# Mutations in an antibody Fv designed against a glutaredoxin domain

A tyrosine just ahead of a Cys-Pro-His-Cys motif was the landmark of the site on the target, a eukaryotic glutaredoxin domain-containing protein.

Target sequence: MGDCFSSGGGGEGSSGVSKEDAKKLVDDEIAGNKVVVFSKSYCPHCKKAKAALDSIGVEYKVIELDGRGDCDTIQDYLNQLTGARTVPRVFIDGKCIGGGSETVALKNSGELQKMIASTNPLPTKVEGAEEEGGGGGGGLHHD

Starting Fv: VH: QITLKESGPTLVKPTQTLTLTCTFSGFSSDDDVDDDSWIRQPPGKALEWLALIDYNDKKSNNPSLKSRLTVTKDTSKNQVVLTMTNMDPVDTATYYCARLDLDDLRYYWGQGTLVTVSS VL: DIQMTQSPSSLSTSVGDRVTITCRASQGIDDGLAWYQQKPGKAPKLLIYEASTLQSGVASRFSGSGSGTDFTFTISSLQPEDVATYFCQQERGGTYTFGQGTKLEIK

The predicted pose of the binder on its target:
Amino acid sequence: MGDCFSSGGGGEGSSGVSKEDAKKLVDDEIAGNKVVVFSKSYCPHCKKAKAALDSIGVEYKVIELDGRGDCDTIQDYLNQLTGARTVPRVFIDGKCIGGGSETVALKNSGELQKMIASTNPLPTKVEGAEEEGGGGGGGLHHD
Amino acid sequence: QITLKESGPTLVKPTQTLTLTCTFSGFSSDDDVDDDSWIRQPPGKALEWLALIDYNDKKSNNPSLKSRLTVTKDTSKNQVVLTMTNMDPVDTATYYCARLDLDDLRYYWGQGTLVTVSS
Amino acid sequence: DIQMTQSPSSLSTSVGDRVTITCRASQGIDDGLAWYQQKPGKAPKLLIYEASTLQSGVASRFSGSGSGTDFTFTISSLQPEDVATYFCQQERGGTYTFGQGTKLEIK
């Protein structure tokens, strides 16, 4: 169990966010950023996943769901997209690699580092592939 | 085995600056992944969070006290230091340090140190 | 700031009884709530985090539930060693606010 659970406590005000808007937000973020972490700031499992990424120098975009009016709607879409509603939800090149436990396991095996390196725009085998993607991942951490 | 120990003065005069040190021992060598906090408790009253420094050295202070508080971390000494300026008798409290260890996902607290602010 | 309102402020009951303590947040905090036990002269001890997750090594008679703004802490069968003050704490957004506490005593 490497994920934090969220009880759906939002009323109609929280659920007033359109499912199409939540889908667009998620799809745009995972398409526009090399590494994306959907997170809750207080969740120990989310902190552990971020620490794994930090330990290997990966720049990533964090979407903190706690305190957002669309939190439940986003998690519902993440569940539809990945099969899991829980945070953290970690994406590399638009593909979900799992949650906190999966991220740590991939880091410990060395596979996380390879996934980061292999996400260059040219999938053909090119010497000297860049490990640093775009610089668009400002705000690497929230707190 | 695992301990957090608060150290510093137990008596401070009004207007003085309090400096407290939390020393960590018994934690694993992977202790670079921790969130450390300072909390206080006036006698007979509720706990009050003061400050946090996370594993990336990002700091947050209680907004009602933010101008008075500084938290710093010295990983070479396994220490976190709280500095609180312009002490007043209402700041008399037991001061605790606490750690969330992200390796084992456990919260650890020191035993606390009573700081009395009086003339 | 997120205010935490805890009730009751004190409770006196008998060994073996079920104890219920509530905590209300002034705004939604999802499940970002912890429950602490504090015995006289001792540091607080974390019992429950993320509203319902029991900390390792904590007795199973302790439980928590709730999300959003309303949270409940339960001791299923009160034991003599459970005499303490209990606090809730919100964990959301990097600010940590505690309830005023519930002093639990045995009749």

All structures and effects came from a prediction model, and real binding may differ. Antibody residues carry the prefix H: (heavy) or L: (light) and are numbered sequentially along each chain; target residues have no prefix. Each mutant was made from, and compared with, the best design so far, called the reference.

## 1. Glutamate in place of H:Tyr55

H:Tyr55, in CDR-H2, rested against Ala51 on a target helix. Predicted affinity decreased with glutamate, and the starting design remained the reference. The mutant could not be placed reliably on the target. Lost contact surface and a negative charge near Asp54 may both have contributed.

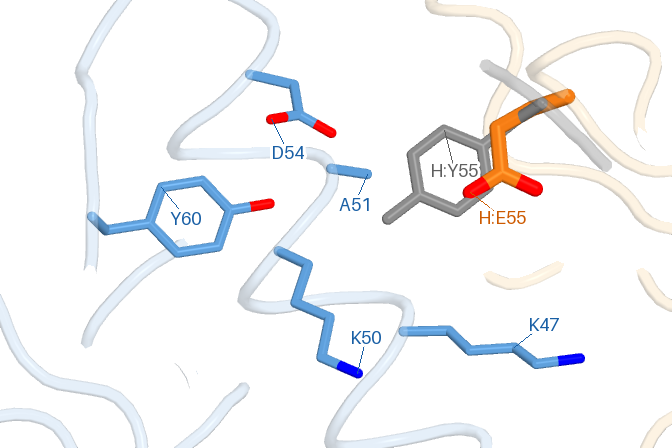
Glutamate (orange) in place of H:Tyr55 (gray), with target residues in blue, including Ala51 and Asp54. Only one of the repeated predictions is pictured each time, with dashes for its possible hydrogen bonds; the text follows the consensus of the predictions, so the two can differ.

## 2. Phenylalanine in place of H:Leu102

This CDR-H3 leucine lay against Lys47. The calculation had no clear preference, so leucine stayed. In a shifted pose, phenylalanine also reached Lys48 and Ala51 and formed a backbone hydrogen bond with Lys48. There was apparently room for a ring, but no need for one.

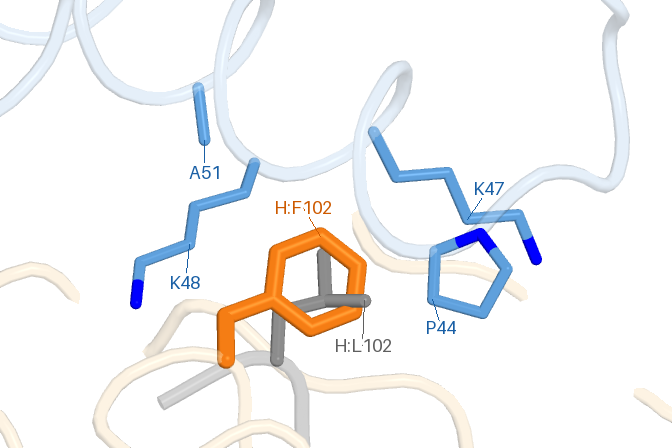
Phenylalanine in place of H:Leu102, with Pro44, Lys47, Lys48 and Ala51.

## 3. Arginine in place of H:Tyr55

The ring touching Ala51 was exchanged for a long, positive side chain. Predicted affinity was about the same, and the reference stood. The Fv shifted, with arginine lying along Lys50 and Ala51 and forming a salt bridge to Asp54, which may have compensated for the lost ring.

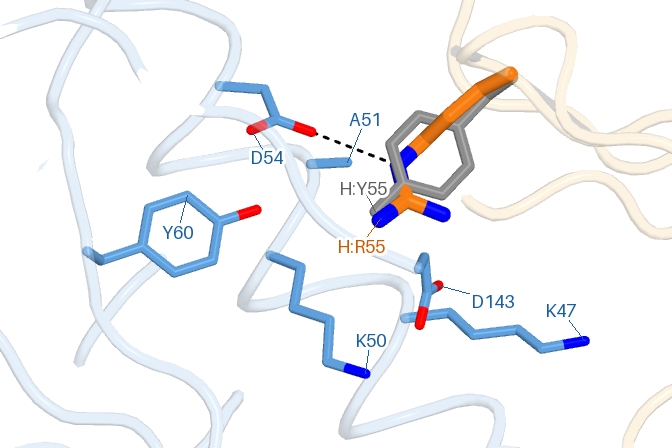
Arginine in place of H:Tyr55, with Lys50, Ala51 and Asp54.

## 4. Phenylalanine in place of H:Leu105

H:Leu105, in CDR-H3, contacted Pro44 and His45 of the motif. Phenylalanine was neither favored nor disfavored by the calculation and was not kept. It added contact with Lys48 as the pose moved, while H:Asp103 formed a salt bridge with that lysine and L:Arg92 met Gly67. The cost of accommodating the ring may have offset these gains.

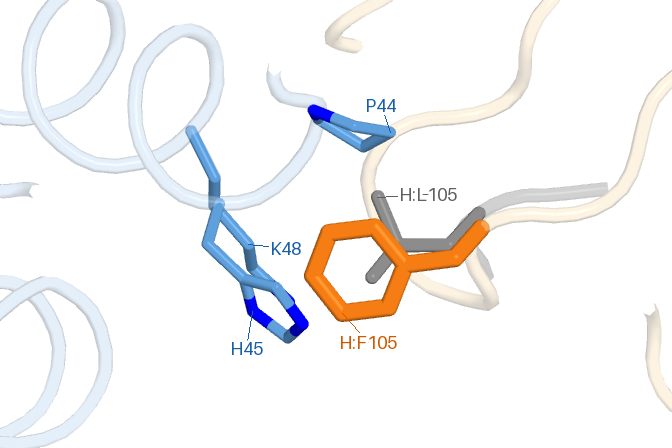
Phenylalanine in place of H:Leu105, with Pro44, His45 and Lys48.

## 5. Glutamine in place of L:Arg92

In CDR-L3, L:Arg92 only grazed Tyr42, Asp66 and Gly67. Expected affinity hardly changed, and arginine was retained. Glutamine brushed the same residues in an altered pose, suggesting that the positive charge contributed little in this design.

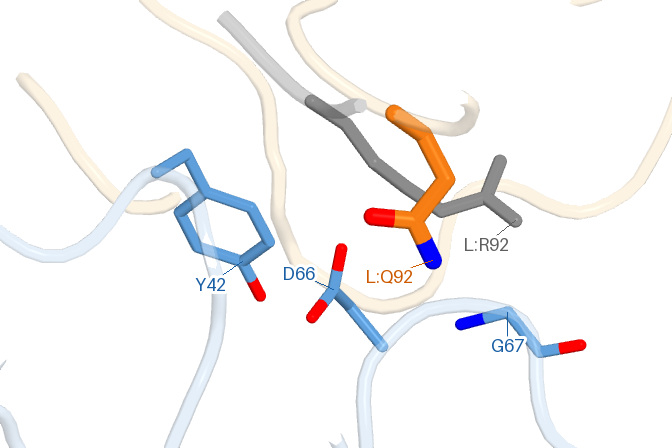
Glutamine in place of L:Arg92, with Tyr42, Asp66 and Gly67.

## 6. Tyrosine in place of L:Ile29

This CDR-L1 isoleucine had no consistent contact with the target. By the model, the mutant was about as likely to bind as the reference, and it was set aside. Tyrosine reached Gly67, and a changed pose brought L:Asp30 against Lys40 and Tyr42. The contacts did not explain the lack of benefit.

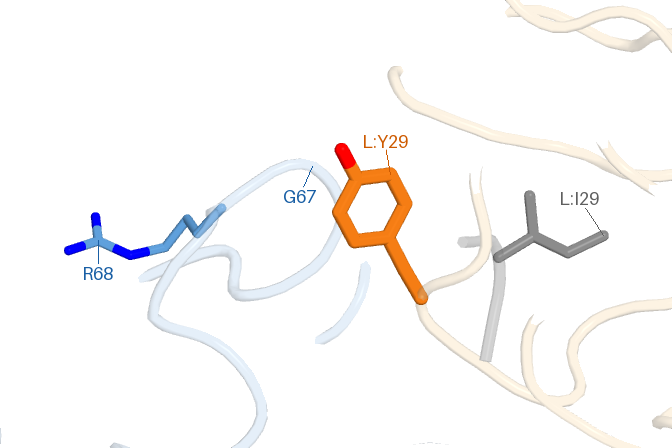
Tyrosine in place of L:Ile29, with Gly67 and Arg68, and the old binder superimposed on the new pose.

## 7. Tyrosine in place of L:Glu91

L:Glu91, in CDR-L3, leaned on Tyr42. The mutation was predicted to leave binding much as it was and was not adopted. The new ring also met Tyr42, as did L:Arg92 after a shift in pose. This contact seemed not to require an acid.

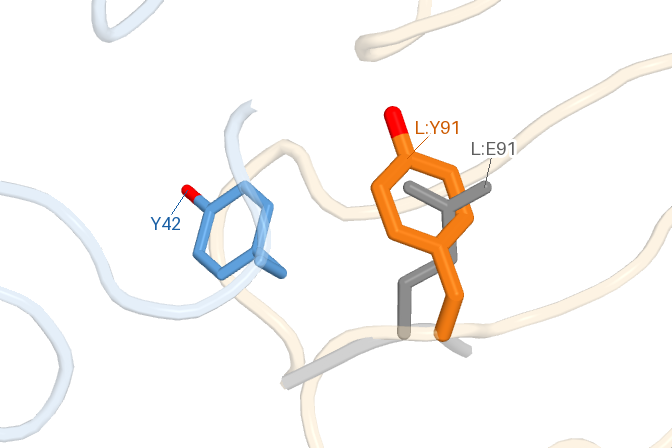
Tyrosine in place of L:Glu91, with Tyr42.

## 8. Phenylalanine in place of H:Tyr55

This mutation removed the hydroxyl from the ring beside Ala51. Predicted affinity held level, so tyrosine stayed. With the Fv repositioned, phenylalanine touched Lys47, Lys50 and Ala51, suggesting that the hydroxyl was dispensable in this background.

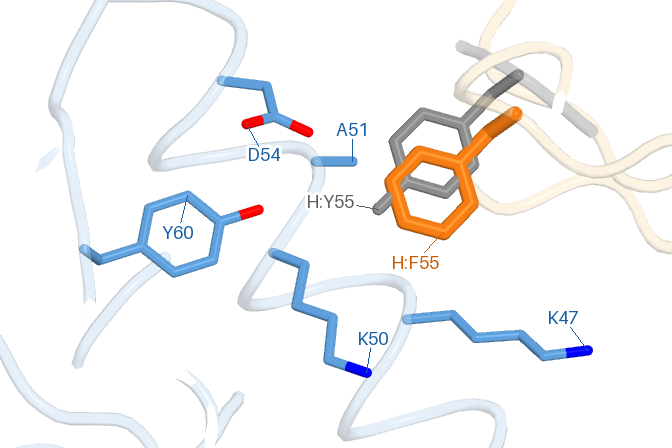
Phenylalanine in place of H:Tyr55, with Lys47, Lys50, Ala51 and Asp54.

## 9. Tryptophan in place of H:Leu105

The leucine against Pro44 and His45 became the largest aromatic residue. This was predicted to weaken binding and was discarded. No dependable pose emerged, possibly because the double ring was too bulky for the space beside the motif.

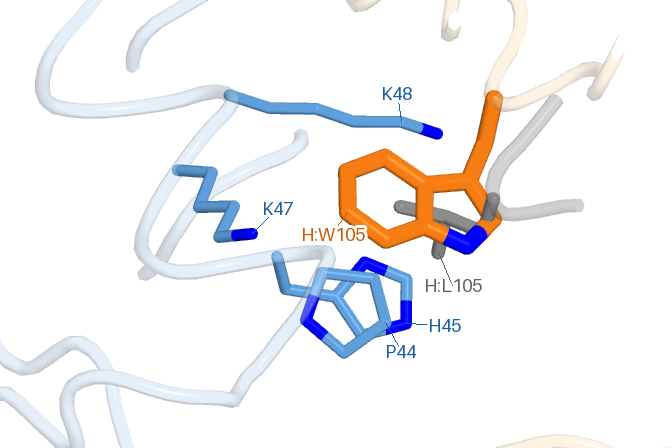
Tryptophan in place of H:Leu105, with Pro44, His45, Lys47 and Lys48.

## 10. Leucine in place of L:Arg92

The arginine skimming Tyr42, Asp66 and Gly67 gave way to a nonpolar side chain. The calculation rated the two about equally, leaving the reference unchanged. In a shifted pose, leucine made only glancing contact with Phe5 and Tyr42, probably burying too little surface to matter.

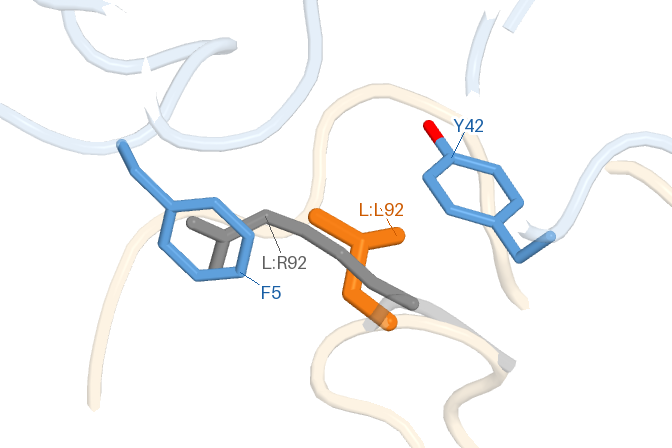
Leucine in place of L:Arg92, with Phe5 and Tyr42, and the old binder superimposed on the new pose.

## 11. Leucine in place of H:Tyr55

A shorter, branched side chain replaced the ring on Ala51. The model found this mutant less likely to bind, and it was dropped. Its placement was uncertain. Leucine perhaps lacked the reach and flat surface that tyrosine, phenylalanine and arginine offered the helix.

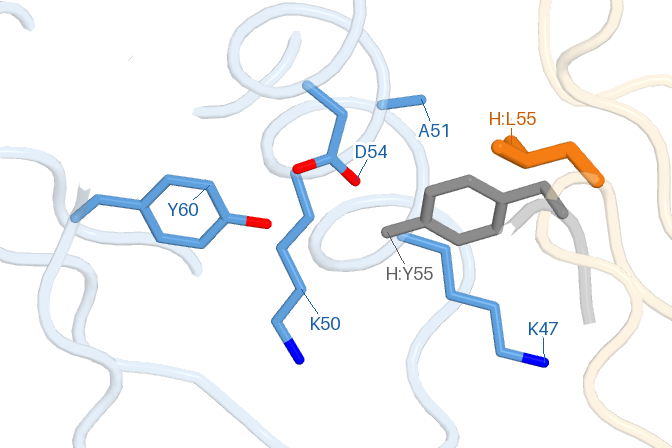
Leucine in place of H:Tyr55, with Lys50, Ala51 and Asp54.

## 12. Proline in place of L:Gly93

L:Gly93, in CDR-L3, made marginal contact with Ser41 and Asp66. Predicted affinity increased, and the mutant became the reference. Proline settled against Ser41 in a new pose, which also put L:Asp30 near the similarly charged Asp66. By restricting a flexible backbone and adding contact, proline may have outweighed that repulsion.

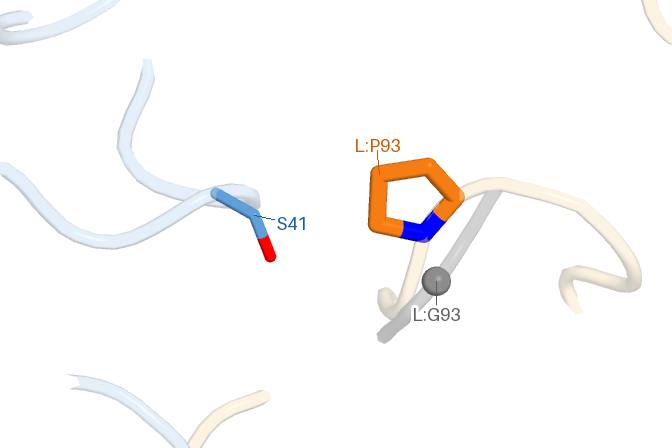
Proline in place of L:Gly93, with Ser41, and the old binder superimposed on the new pose.

## 13. Lysine in place of L:Asp31

This CDR-L1 aspartate lay against Tyr42 and was hydrogen-bonded to it, in part through backbone atoms. The charge reversal was expected to enhance affinity and was carried forward with L:Pro93. Lysine kept the backbone hydrogen bond. Neighboring L:Asp30 lost its close approach to Asp66 and gained a salt bridge with Lys40 and a hydrogen bond to Tyr42. The benefit therefore seemed indirect, with a less acidic loop pairing its remaining aspartate better.

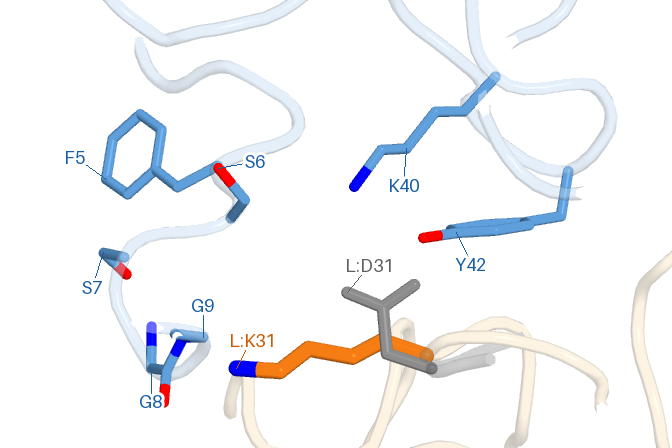
Lysine in place of L:Asp31, with Lys40, Tyr42 and the segment from Phe5 to Gly9.

## 14. Isoleucine in place of H:Leu105

In the current reference, H:Leu105 touched Pro44, His45 and Lys48. The calculation favored isoleucine, which joined the reference. Its contact narrowed to Pro44, which H:Leu102 now also met. Branching closer to the backbone may have let both aliphatic residues fit more snugly around the proline ring.

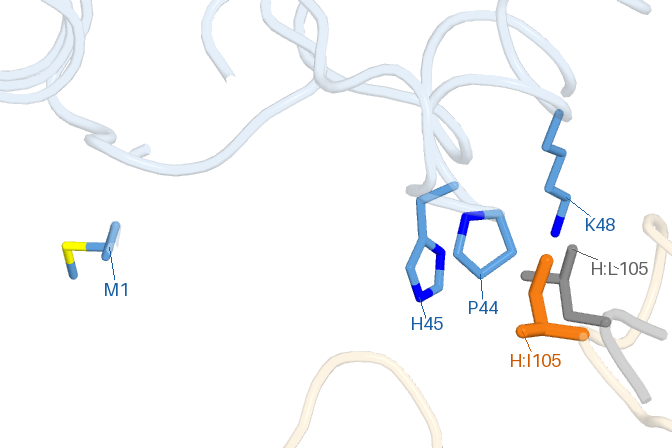
Isoleucine in place of H:Leu105, with Pro44, His45 and Lys48.

## 15. Aspartate in place of H:Tyr107

H:Tyr107, in CDR-H3, just brushed Pro44. Little change in affinity was predicted, and tyrosine was retained. Aspartate had no lasting target contact. Elsewhere, H:Val33 met Ala51 and H:Tyr55 met Lys47, while hydrogen bonds from H:Tyr55 to Asp54 and from H:Asp103 to Lys48 were lost. These changes may have roughly canceled.

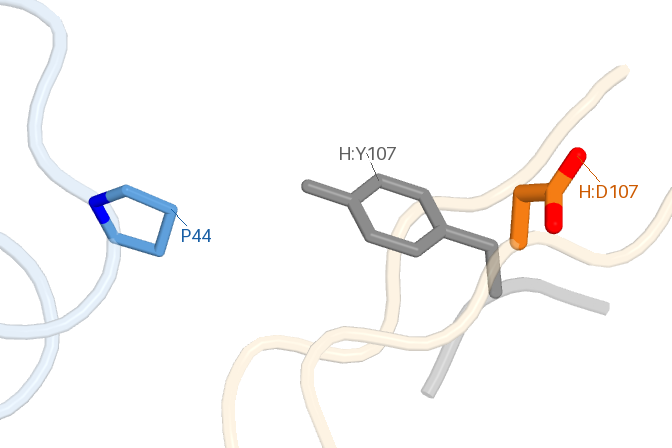
Aspartate in place of H:Tyr107, with Pro44.

## 16. Phenylalanine in place of L:Glu50

L:Glu50, in CDR-L2, sat against Tyr42, Cys43 and Pro44. Predicted affinity decreased sharply, so glutamate stayed. In the shifted pose, phenylalanine touched Cys4 and Tyr42 but neither Cys43 nor Pro44, and H:Ile105 met His45. The ring probably fitted poorly at the start of the helix, where negative side chains are often well accommodated.

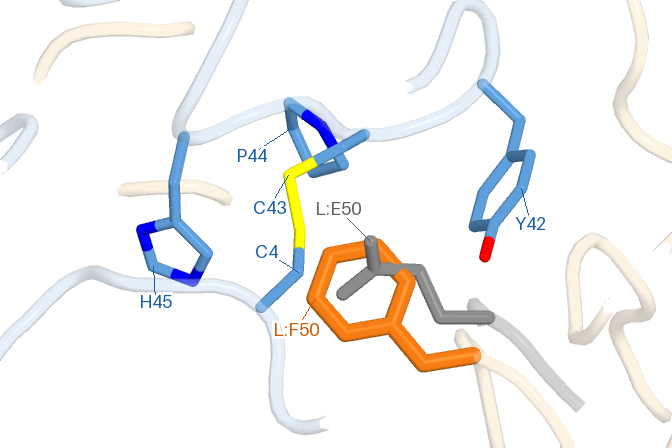
Phenylalanine in place of L:Glu50, with Cys4, Tyr42, Cys43, Pro44 and His45.

## The final design and the target's preferences

Mutant 14 was the best overall, combining proline in place of L:Gly93, lysine in place of L:Asp31 and isoleucine in place of H:Leu105. The calculation favored it over the start by a large margin, and its interface was modeled with confidence.

Final Fv: VH: QITLKESGPTLVKPTQTLTLTCTFSGFSSDDDVDDDSWIRQPPGKALEWLALIDYNDKKSNNPSLKSRLTVTKDTSKNQVVLTMTNMDPVDTATYYCARLDLDDIRYYWGQGTLVTVSS VL: DIQMTQSPSSLSTSVGDRVTITCRASQGIDKGLAWYQQKPGKAPKLLIYEASTLQSGVASRFSGSGSGTDFTFTISSLQPEDVATYFCQQERPGTYTFGQGTKLEIK

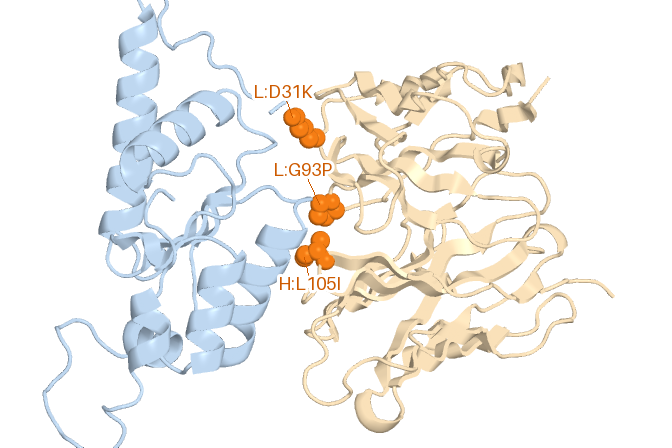
The final complex, with the target pale blue, the Fv pale orange and the mutated side chains as orange spheres.

The predictions favored a binder that enclosed Tyr42 and Pro44. At Pro44, this meant aliphatic H:Leu102 and H:Ile105 alongside framework L:Tyr49, with L:Glu50 spanning Tyr42 to Pro44. Around Tyr42, it meant a rigid L:Pro93 against Ser41, lysine rather than aspartate at L:31, and an acidic L:Asp30 paired with Lys40. L:Arg92 formed a final salt bridge with Asp66, although it had been replaceable in the starting design.

Along the helix, the favored design paired H:Asp35 with Lys47 and made hydrogen bonds from H:Asp103 to Lys48 and from H:Asn56 to Asp54, though these positions were never varied. H:55, facing Ala51 and Asp54, accepted tyrosine, phenylalanine or arginine.

The predictions argued against glutamate or leucine at H:55, tryptophan at H:105 and, most strongly, phenylalanine at L:50. Larger side chains that added contacts brought no clear predicted gain; fit around the motif and the arrangement of nearby charges appeared to matter more.